Client: The target is a DUF402 domain-containing protein from an Anaerolineales bacterium, and the binder is a nanobody. Structures and verdicts on binding alike are computed, from modelled complexes and how well their interfaces score, and not measured. Residues are numbered sequentially along each chain.
Target sequence: MRPRATAQSWRIKPMPAQTHALLIAGTYSSQEMQQIALGFIPVDQQDRWFLYFADGWLHVHRSWTGTCIFQLQLTPAEDGGFQTETLIVNRDPAEYRMTDDEYNVALVSYLIDHLLLNRFAELPLPGKMSDADAARHRQHVMGSKPGGSIRLNIVNGQ
Starting nanobody: QVQLQESGGGLVQPGGSLRLSCAASGSTVSLPFMGWYRQAPGKQRELVAAINELGPRNYADSVKGRFTISRDNAKNTVYLQMNSLKPEDTAVYYCTADSDSEFYDYWGQGTQVTVSS

Co-folded model of the target and the binder:
Amino acid sequence: MRPRATAQSWRIKPMPAQTHALLIAGTYSSQEMQQIALGFIPVDQQDRWFLYFADGWLHVHRSWTGTCIFQLQLTPAEDGGFQTETLIVNRDPAEYRMTDDEYNVALVSYLIDHLLLNRFAELPLPGKMSDADAARHRQHVMGSKPGGSIRLNIVNGQ
Amino acid sequence: QVQLQESGGGLVQPGGSLRLSCAASGSTVSLPFMGWYRQAPGKQRELVAAINELGPRNYADSVKGRFTISRDNAKNTVYLQMNSLKPEDTAVYYCTADSDSEFYDYWGQGTQVTVSS
Repeated sequence: MRPRATAQSWRIKPMPAQTHALLIAGTYSSQEMQQIALGFIPVDQQDRWFLYFADGWLHVHRSWTGTCIFQLQLTPAEDGGFQTETLIVNRDPAEYRMTDDEYNVALVSYLIDHLLLNRFAELPLPGKMSDADAARHRQHVMGSKPGGSIRLNIVNGQ
Repeated sequence: QVQLQESGGGLVQPGGSLRLSCAASGSTVSLPFMGWYRQAPGKQRELVAAINELGPRNYADSVKGRFTISRDNAKNTVYLQMNSLKPEDTAVYYCTADSDSEFYDYWGQGTQVTVSS
């Protein structure tokens, strides 16, 4: 069982004042939430994300810079599970320049499925890219992982 | 957009030294991560050394104690001092830089390092 991440488990920066908020419909079972609540502490340089859950929010940070990219609100549901509500996205262009809501929703969903739930998921792409650009994007987002292949999913075929 | 210019590669005998340089120019975007990867023929590209804004310097186990990464922030330049070189260090060495505000990492064109007698 992986150790539970807290705000003190990694060097992080706060979410800046410039943000964008949206409502996201989604649910997680109580079993899934037990895994989500553990978060994700980077093990080596190839792990590019740090996630922790506190006070009803999943905080999503880039590991190398500490930049907070997302905060996702998760609230209890009547069936013992949890539901998503607000996603807050960093909108300071010096820190994060992706403003496509569909891409950002796909990315936070990918990170939960892949890193926290250990499920197959397709890495979203921010529009149409050459194979070389898609490979560079994959390395930027997830790092280089030996023996692993991440299937790419084009979002907003720009 | 950031442009990375590498220099300092070449042919050296085992036990020798080389110093690689990589100068970043172009964008005003901060580059909180800069580093070096290498790729030998038929092998996957691997991280050699990195400097990032929040963390310590990082090295591959195979180069610890022999290679030293350093950075001159005023010049936006990263250096790799490579001592006690071995034939296994033969590879194309790529400079890389990353900013969270960009869609992908930046890469240099590569510089060949050959360690052979």
The first mutant is N58Q/D98L, with one substitution in CDR2 and one in CDR3. Does it still hold onto the target as well as before?

Consultant: Yes, and even better, by prediction, so it becomes the parent. The starting design has no reliable modelled pose, so I can't say what N58 or D98 does beforehand. In the mutant, L98 lies against the target's W64 and H140, while Q58 has no lasting contact. An apolar leucine plausibly suits the face of a tryptophan, but the two substitutions arrive together and neither can be given the credit.

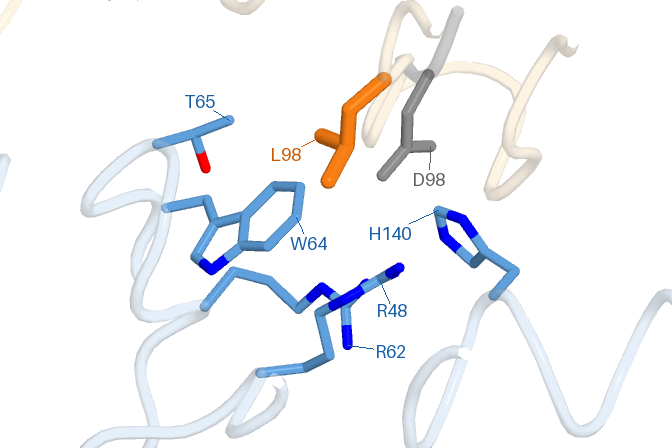
Close-up of D98L, with the old side chain in gray, the new one in orange and the target's R48, R62, W64, T65 and H140 in blue. Dashes in these pictures mark polar contacts in a single prediction; the text counts only contacts that most of the models share.

Client: Next is F33L, in CDR1. Does it make this a weaker binder of the target?

Consultant: No, predicted binding is about the same, and the parent stays as it is. F33 rests against the target's W64, and L33 does too. Probably either apolar side chain can cover that surface. Elsewhere the changes are mixed: the binder's Y37 gains an H-bond to the target's Q46, while L54 loses its contacts with R11 and T65, and S101 its contact with A94.

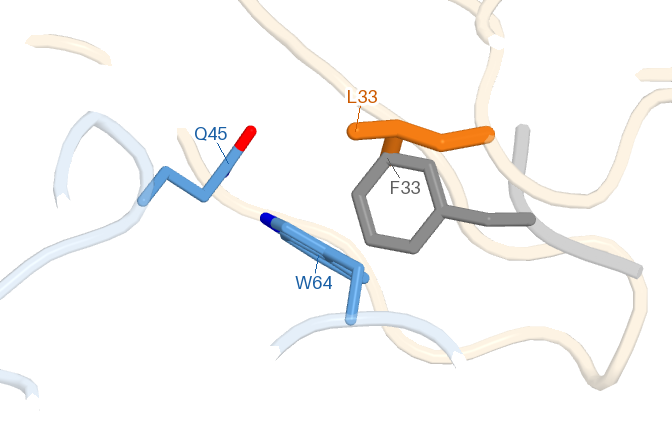
Close-up of F33L beside the target's Q45 and W64.

Client: I'd be much obliged if you could tell me whether L54F/F103L, one substitution in CDR2 and one in CDR3, improves the affinity.

Consultant: No, affinity is predicted to drop, and the parent is kept. In the parent, L54 touches the target's R11 and T65. F103 sits in a largely apolar and aromatic pocket formed by the target's W49, R62, Y96, M98, Y103, L107, H137, H140 and V141. The mutant has no reliable pose, so its new contacts are unknown. Losing the aromatic ring at 103 may be what hurts, but this pair can't separate that from the change at 54.

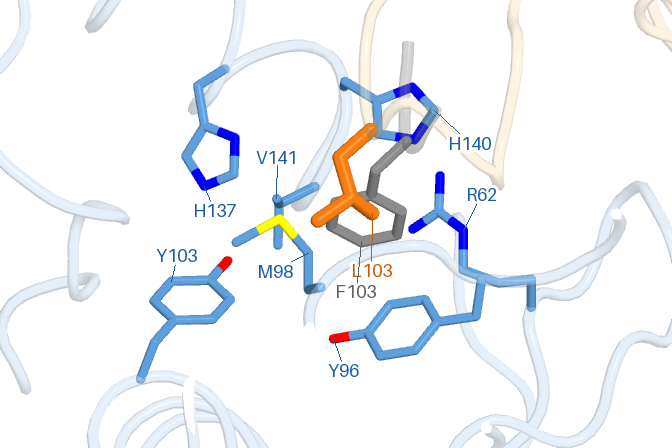
Close-up of F103L and the target's R62, Y96, M98, Y103, H137, H140 and V141.

Client: Is the S101A mutant, changed in CDR3, worth pursuing for binding?

Consultant: Yes, it is predicted to bind better, and it becomes the parent. S101 touches the target's A94 and E95, and its backbone H-bonds with the backbone of E95 and R97. A101 keeps both backbone bonds and the contact with E95, losing only the one with A94. The serine's hydroxyl has no H-bond to the target in the model, so removing it probably costs little. That explains why the change is tolerated better than why it helps.

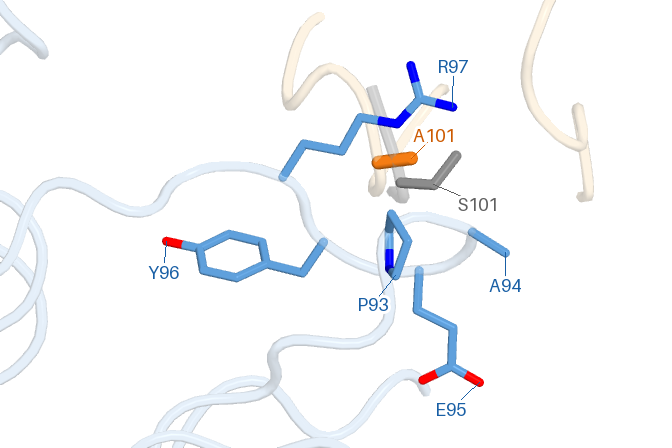
Close-up of S101A near the target's P93, A94, E95, Y96 and R97.

Client: Then F103A, also in CDR3. Does this mutant still hold onto the target as well as before?

Consultant: No, it is predicted to hold on less well, so the parent stands. This time position 103 is changed alone. F103 fills the pocket lined by the target's W49, Y96, M98, Y103, L107, H137, H140 and V141. A103 keeps none of that packing and has only a backbone H-bond to H137. The binder shifts in the model: E102 gains a backbone H-bond to H140 and Y104 a contact with D133, but L98 loses H140. Alanine is probably too small to fill the space.

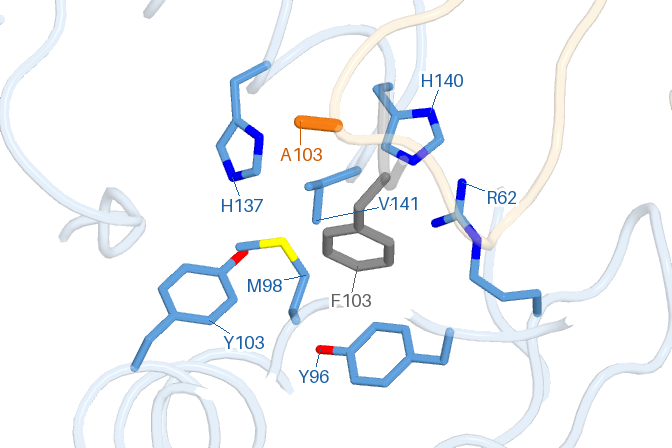
Close-up of F103A and the target's R62, Y96, M98, Y103, H137, H140 and V141.

Client: Does Q58L, in CDR2, make this a weaker binder of the target?

Consultant: No, predicted binding is essentially unchanged, and the parent is kept. Q58 leans on the target's W64, and L58 does the same. The only other difference is that F103 no longer touches H137. Swapping a polar side chain for an apolar one matters little here, perhaps because the contact is a minor one.

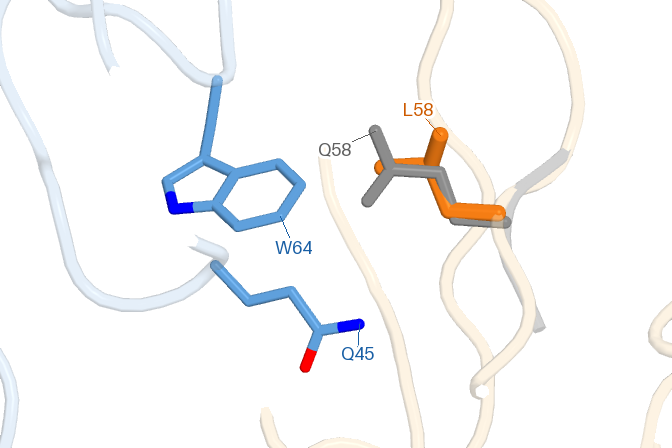
Close-up of Q58L beside the target's Q45 and W64.

Client: I'd be much obliged if you could tell me whether L54Q/D100E, in CDR2 and CDR3, improves the affinity.

Consultant: Yes, affinity is predicted to improve, and this mutant is the new parent. L54 touches the target's K13 and T65, whereas Q54 has no lasting contact. D100 forms a salt bridge with R62 and H-bonds to T65, T67 and H140. E100 keeps the salt bridge and the bonds to T65 and H140, but not the one to T67. Elsewhere, Y104 gains a contact with D133 and E102 loses a salt bridge with R97. Glutamate keeps the negative charge facing R62, which probably preserves the site, but the contacts don't explain the gain, and the two substitutions aren't separated.

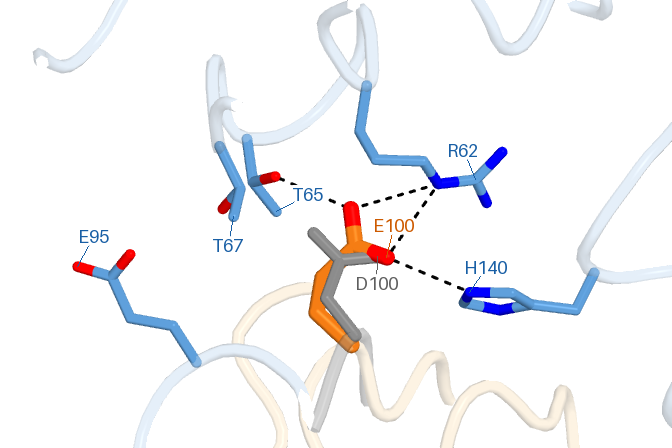
Close-up of D100E and the target's R62, T65, T67, E95 and H140.

Client: F103A comes up again, now in this newer parent. Is it worth pursuing for binding?

Consultant: No, it is predicted to bind worse here too, and the parent stays. F103 again fills its pocket, from W49 and R62 through to V141, and A103 again keeps only a backbone H-bond to the target's H137. The pose shifts once more. Y104 gains an H-bond to R136 but leaves D133, Q44 leaves P146, and D105 leaves Q139. The same loss of bulk is the likely reason.

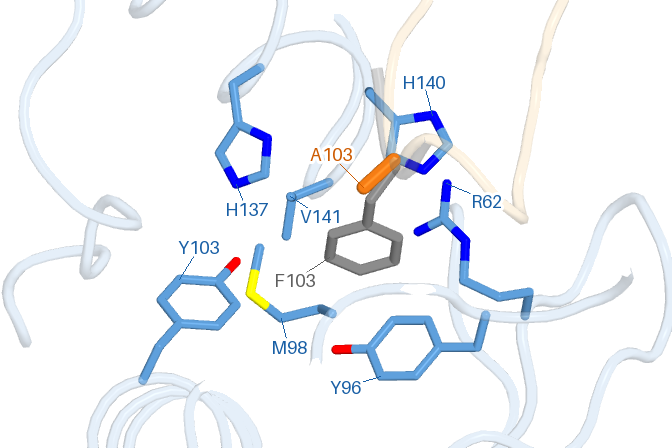
Close-up of F103A in the newer parent, with the target's R62, Y96, M98, Y103, H137, H140 and V141.

Client: What of Y104L, next door in CDR3? Does the mutant still hold onto the target as well as before?

Consultant: Yes, and even better, by prediction, so it becomes the parent. Y104 lies against the target's D133 and R136, and its backbone H-bonds to H140. L104 keeps all of this and adds a contact with H137. Two contacts go elsewhere: Q44 with P146, and F103 with Y103. The tyrosine's hydroxyl has no H-bond to the target in the parent, so a purely apolar side chain probably gives up little.

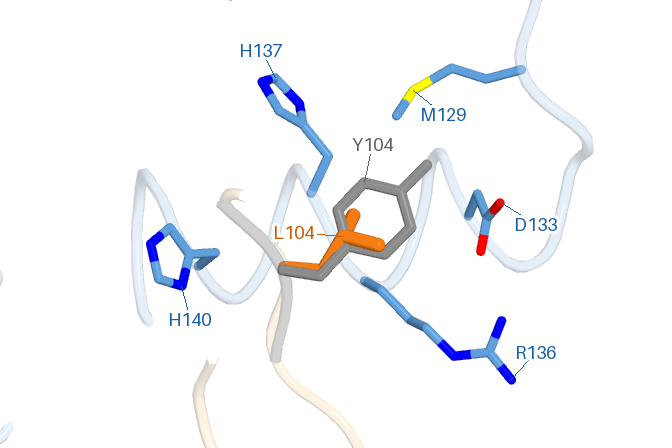
Close-up of Y104L and the target's M129, D133, R136, H137 and H140.

Client: Now L98D, which puts back the aspartate that the starting design has in CDR3. Does it make this a weaker binder?

Consultant: Yes, weaker, by prediction, and the parent is kept. L98 rests on the target's W64 and H140. D98 instead forms a salt bridge with R48 and an H-bond to H140, and F33 gains a contact with T65. Against that, A101 loses its backbone bond with E95, and L104 its backbone bond to H140. The new polar contacts apparently don't repay what is lost around them.

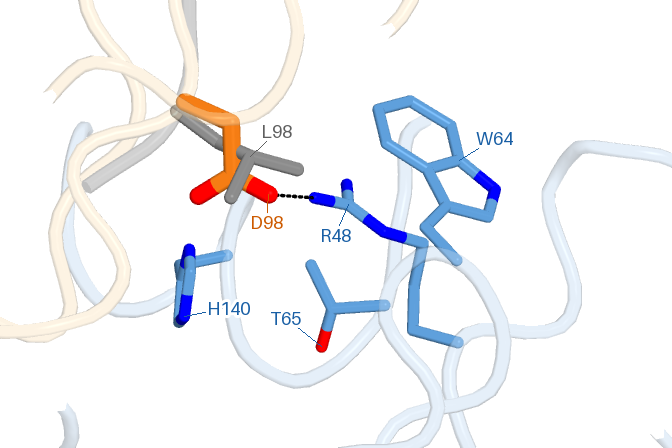
Close-up of L98D and the target's R48, W64, T65 and H140.

Client: I'd be much obliged if you could tell me whether F33V/L98D, the same CDR3 change joined by one in CDR1, improves the affinity.

Consultant: Yes, affinity is predicted to improve, and this mutant becomes the parent. V33 still touches the target's W64, as F33 does, and D98 H-bonds to H140. E100 rearranges: it gains an H-bond and packing with T67 and a contact with H140, but loses its salt bridge with R62 and its H-bond to H140. A101 again loses its backbone bond with E95. Since L98D alone is predicted to be worse in the same parent, aspartate seems to depend on what sits at 33. F33V is not tested alone, and the contacts don't settle why the pair works.

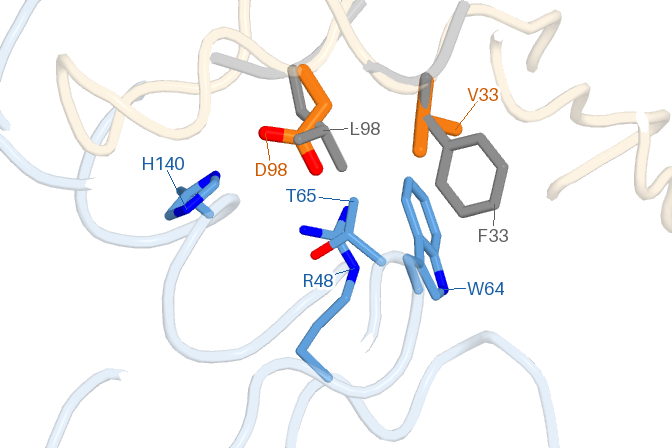
Close-up of F33V and L98D with the target's R48, W64, T65 and H140.

Client: Is the Q58G mutant, in CDR2, worth pursuing for binding?

Consultant: Not for binding; it is predicted to be about the same, and the parent stays. Q58 touches the target's Q45, and G58, with no side chain, has no lasting contact. The glutamine's contact probably contributes little.

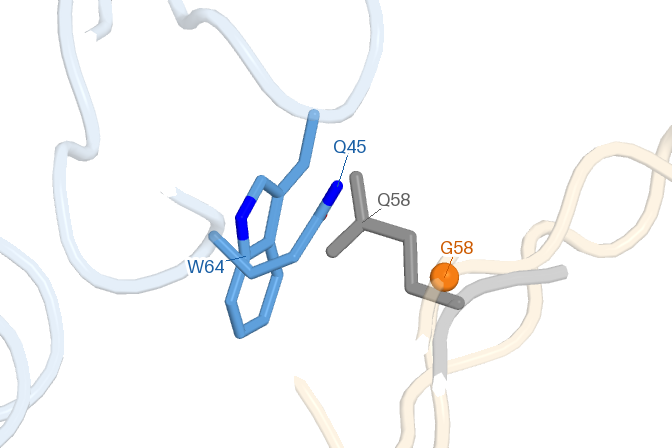
Close-up of Q58G beside the target's Q45 and W64.

Client: Next is A101E/F103Y, both in CDR3. Does this mutant still hold onto the target as well as before?

Consultant: No, it is predicted to hold on far less well, and the parent is kept. A101 touches the target's E95 and R97 and shares a backbone bond with R97. E101 keeps that bond and the contact with R97, but not the one with E95. F103 sits among W49, R62, Y96, M98, L107, H140 and V141, whereas Y103 touches M98, P126 and M129, with a backbone H-bond to H137. New salt bridges from D98 and E100 to R62 don't rescue it. Tyrosine's extra hydroxyl may fit the pocket poorly, though the pair can't show how much E101 contributes.

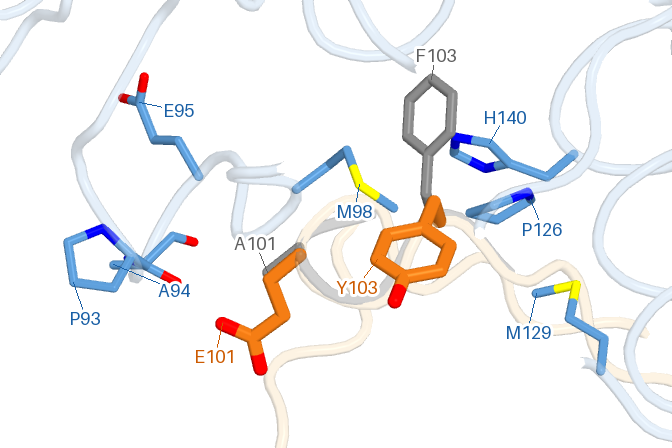
Close-up of A101E and F103Y with the target's P93, A94, E95, M98, P126, M129 and H140.

Client: Does Q54D, in CDR2, make this a weaker binder of the target?

Consultant: No, a stronger one, by prediction, and it becomes the parent. Q54 has no lasting contact, while D54 forms a salt bridge with the target's R11. Y37 also gains an H-bond and packing with Q46, and P32 loses its contact with T65. The pairing of opposite charges is the likeliest reason.

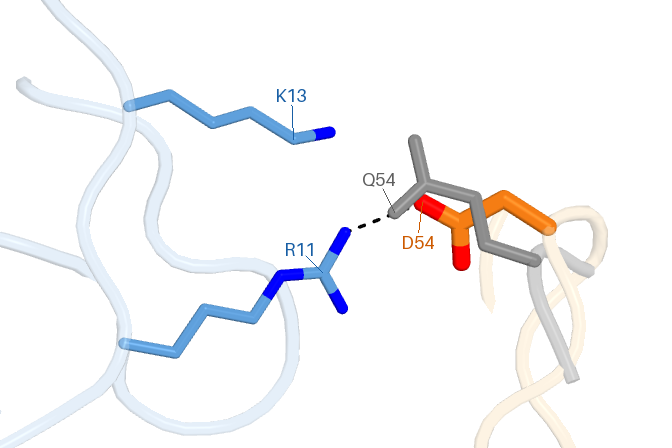
Close-up of Q54D and the target's R11 and K13.

Client: I'd be much obliged if you could tell me whether V29S/E100R, in CDR1 and CDR3, improves the affinity.

Consultant: No, affinity is predicted to drop sharply, and the parent stays. V29 only grazes the target's R97. E100 does far more, touching R62, T65, T67 and H140 and H-bonding to both threonines. The mutant has no reliable pose. Arginine at 100 would bring a positive charge towards the target's R62, a likely cause, though V29S isn't tested separately.

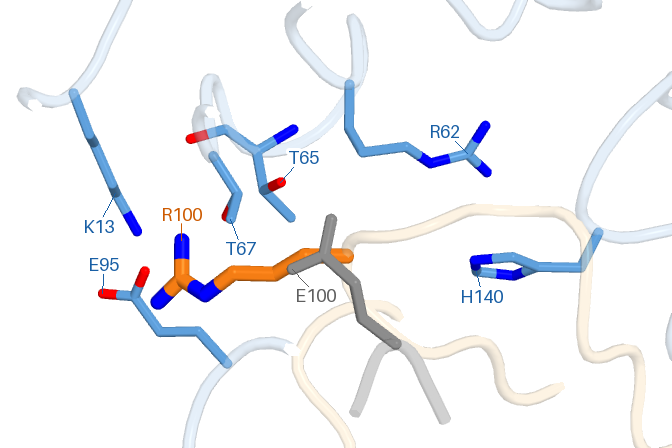
Close-up of E100R, laid onto the earlier design's pose, with the target's K13, R62, T65, T67, E95 and H140.

Client: Which design is best overall?

Consultant: The parent made by Q54D. It is predicted to bind far better than the starting design, with a confident modelled interface. It differs from the start by F33V, L54D, N58Q, D100E, S101A and Y104L, and position 98 is aspartate again.
Final sequence: QVQLQESGGGLVQPGGSLRLSCAASGSTVSLPVMGWYRQAPGKQRELVAAINEDGPRQYADSVKGRFTISRDNAKNTVYLQMNSLKPEDTAVYYCTADSEAEFLDYWGQGTQVTVSS

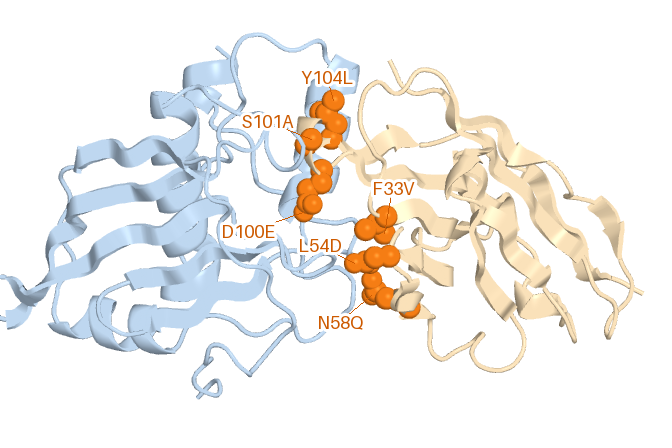
The whole final complex, with the target in pale blue, the binder in pale orange and the side chains that differ from the start as orange spheres.

Client: So what does this target want from a binder?

Consultant: Above all, the predictions favor a phenylalanine at 103, filling the pocket between W49 and V141. Alanine there is worse in both parents tried, and leucine and tyrosine each appear only in pairs that do worse.

Around that anchor, position 100 favors an acidic side chain near R62, T65 and T67; avoid arginine, with the caveat that it is tested only alongside V29S. Position 54 favors aspartate, which can reach R11. Position 104 favors leucine over tyrosine, against D133, R136 and H137. Position 101 favors a small alanine, leaving its backbone to bond with R97; glutamate there appears only in a pair that does much worse.

Positions 33 and 98 should be chosen together. An apolar side chain at 33 suits W64, but aspartate at 98 is predicted to help only when valine replaces phenylalanine at 33. Position 58 matters little: glutamine, leucine and glycine come out about equal, so effort is better spent elsewhere.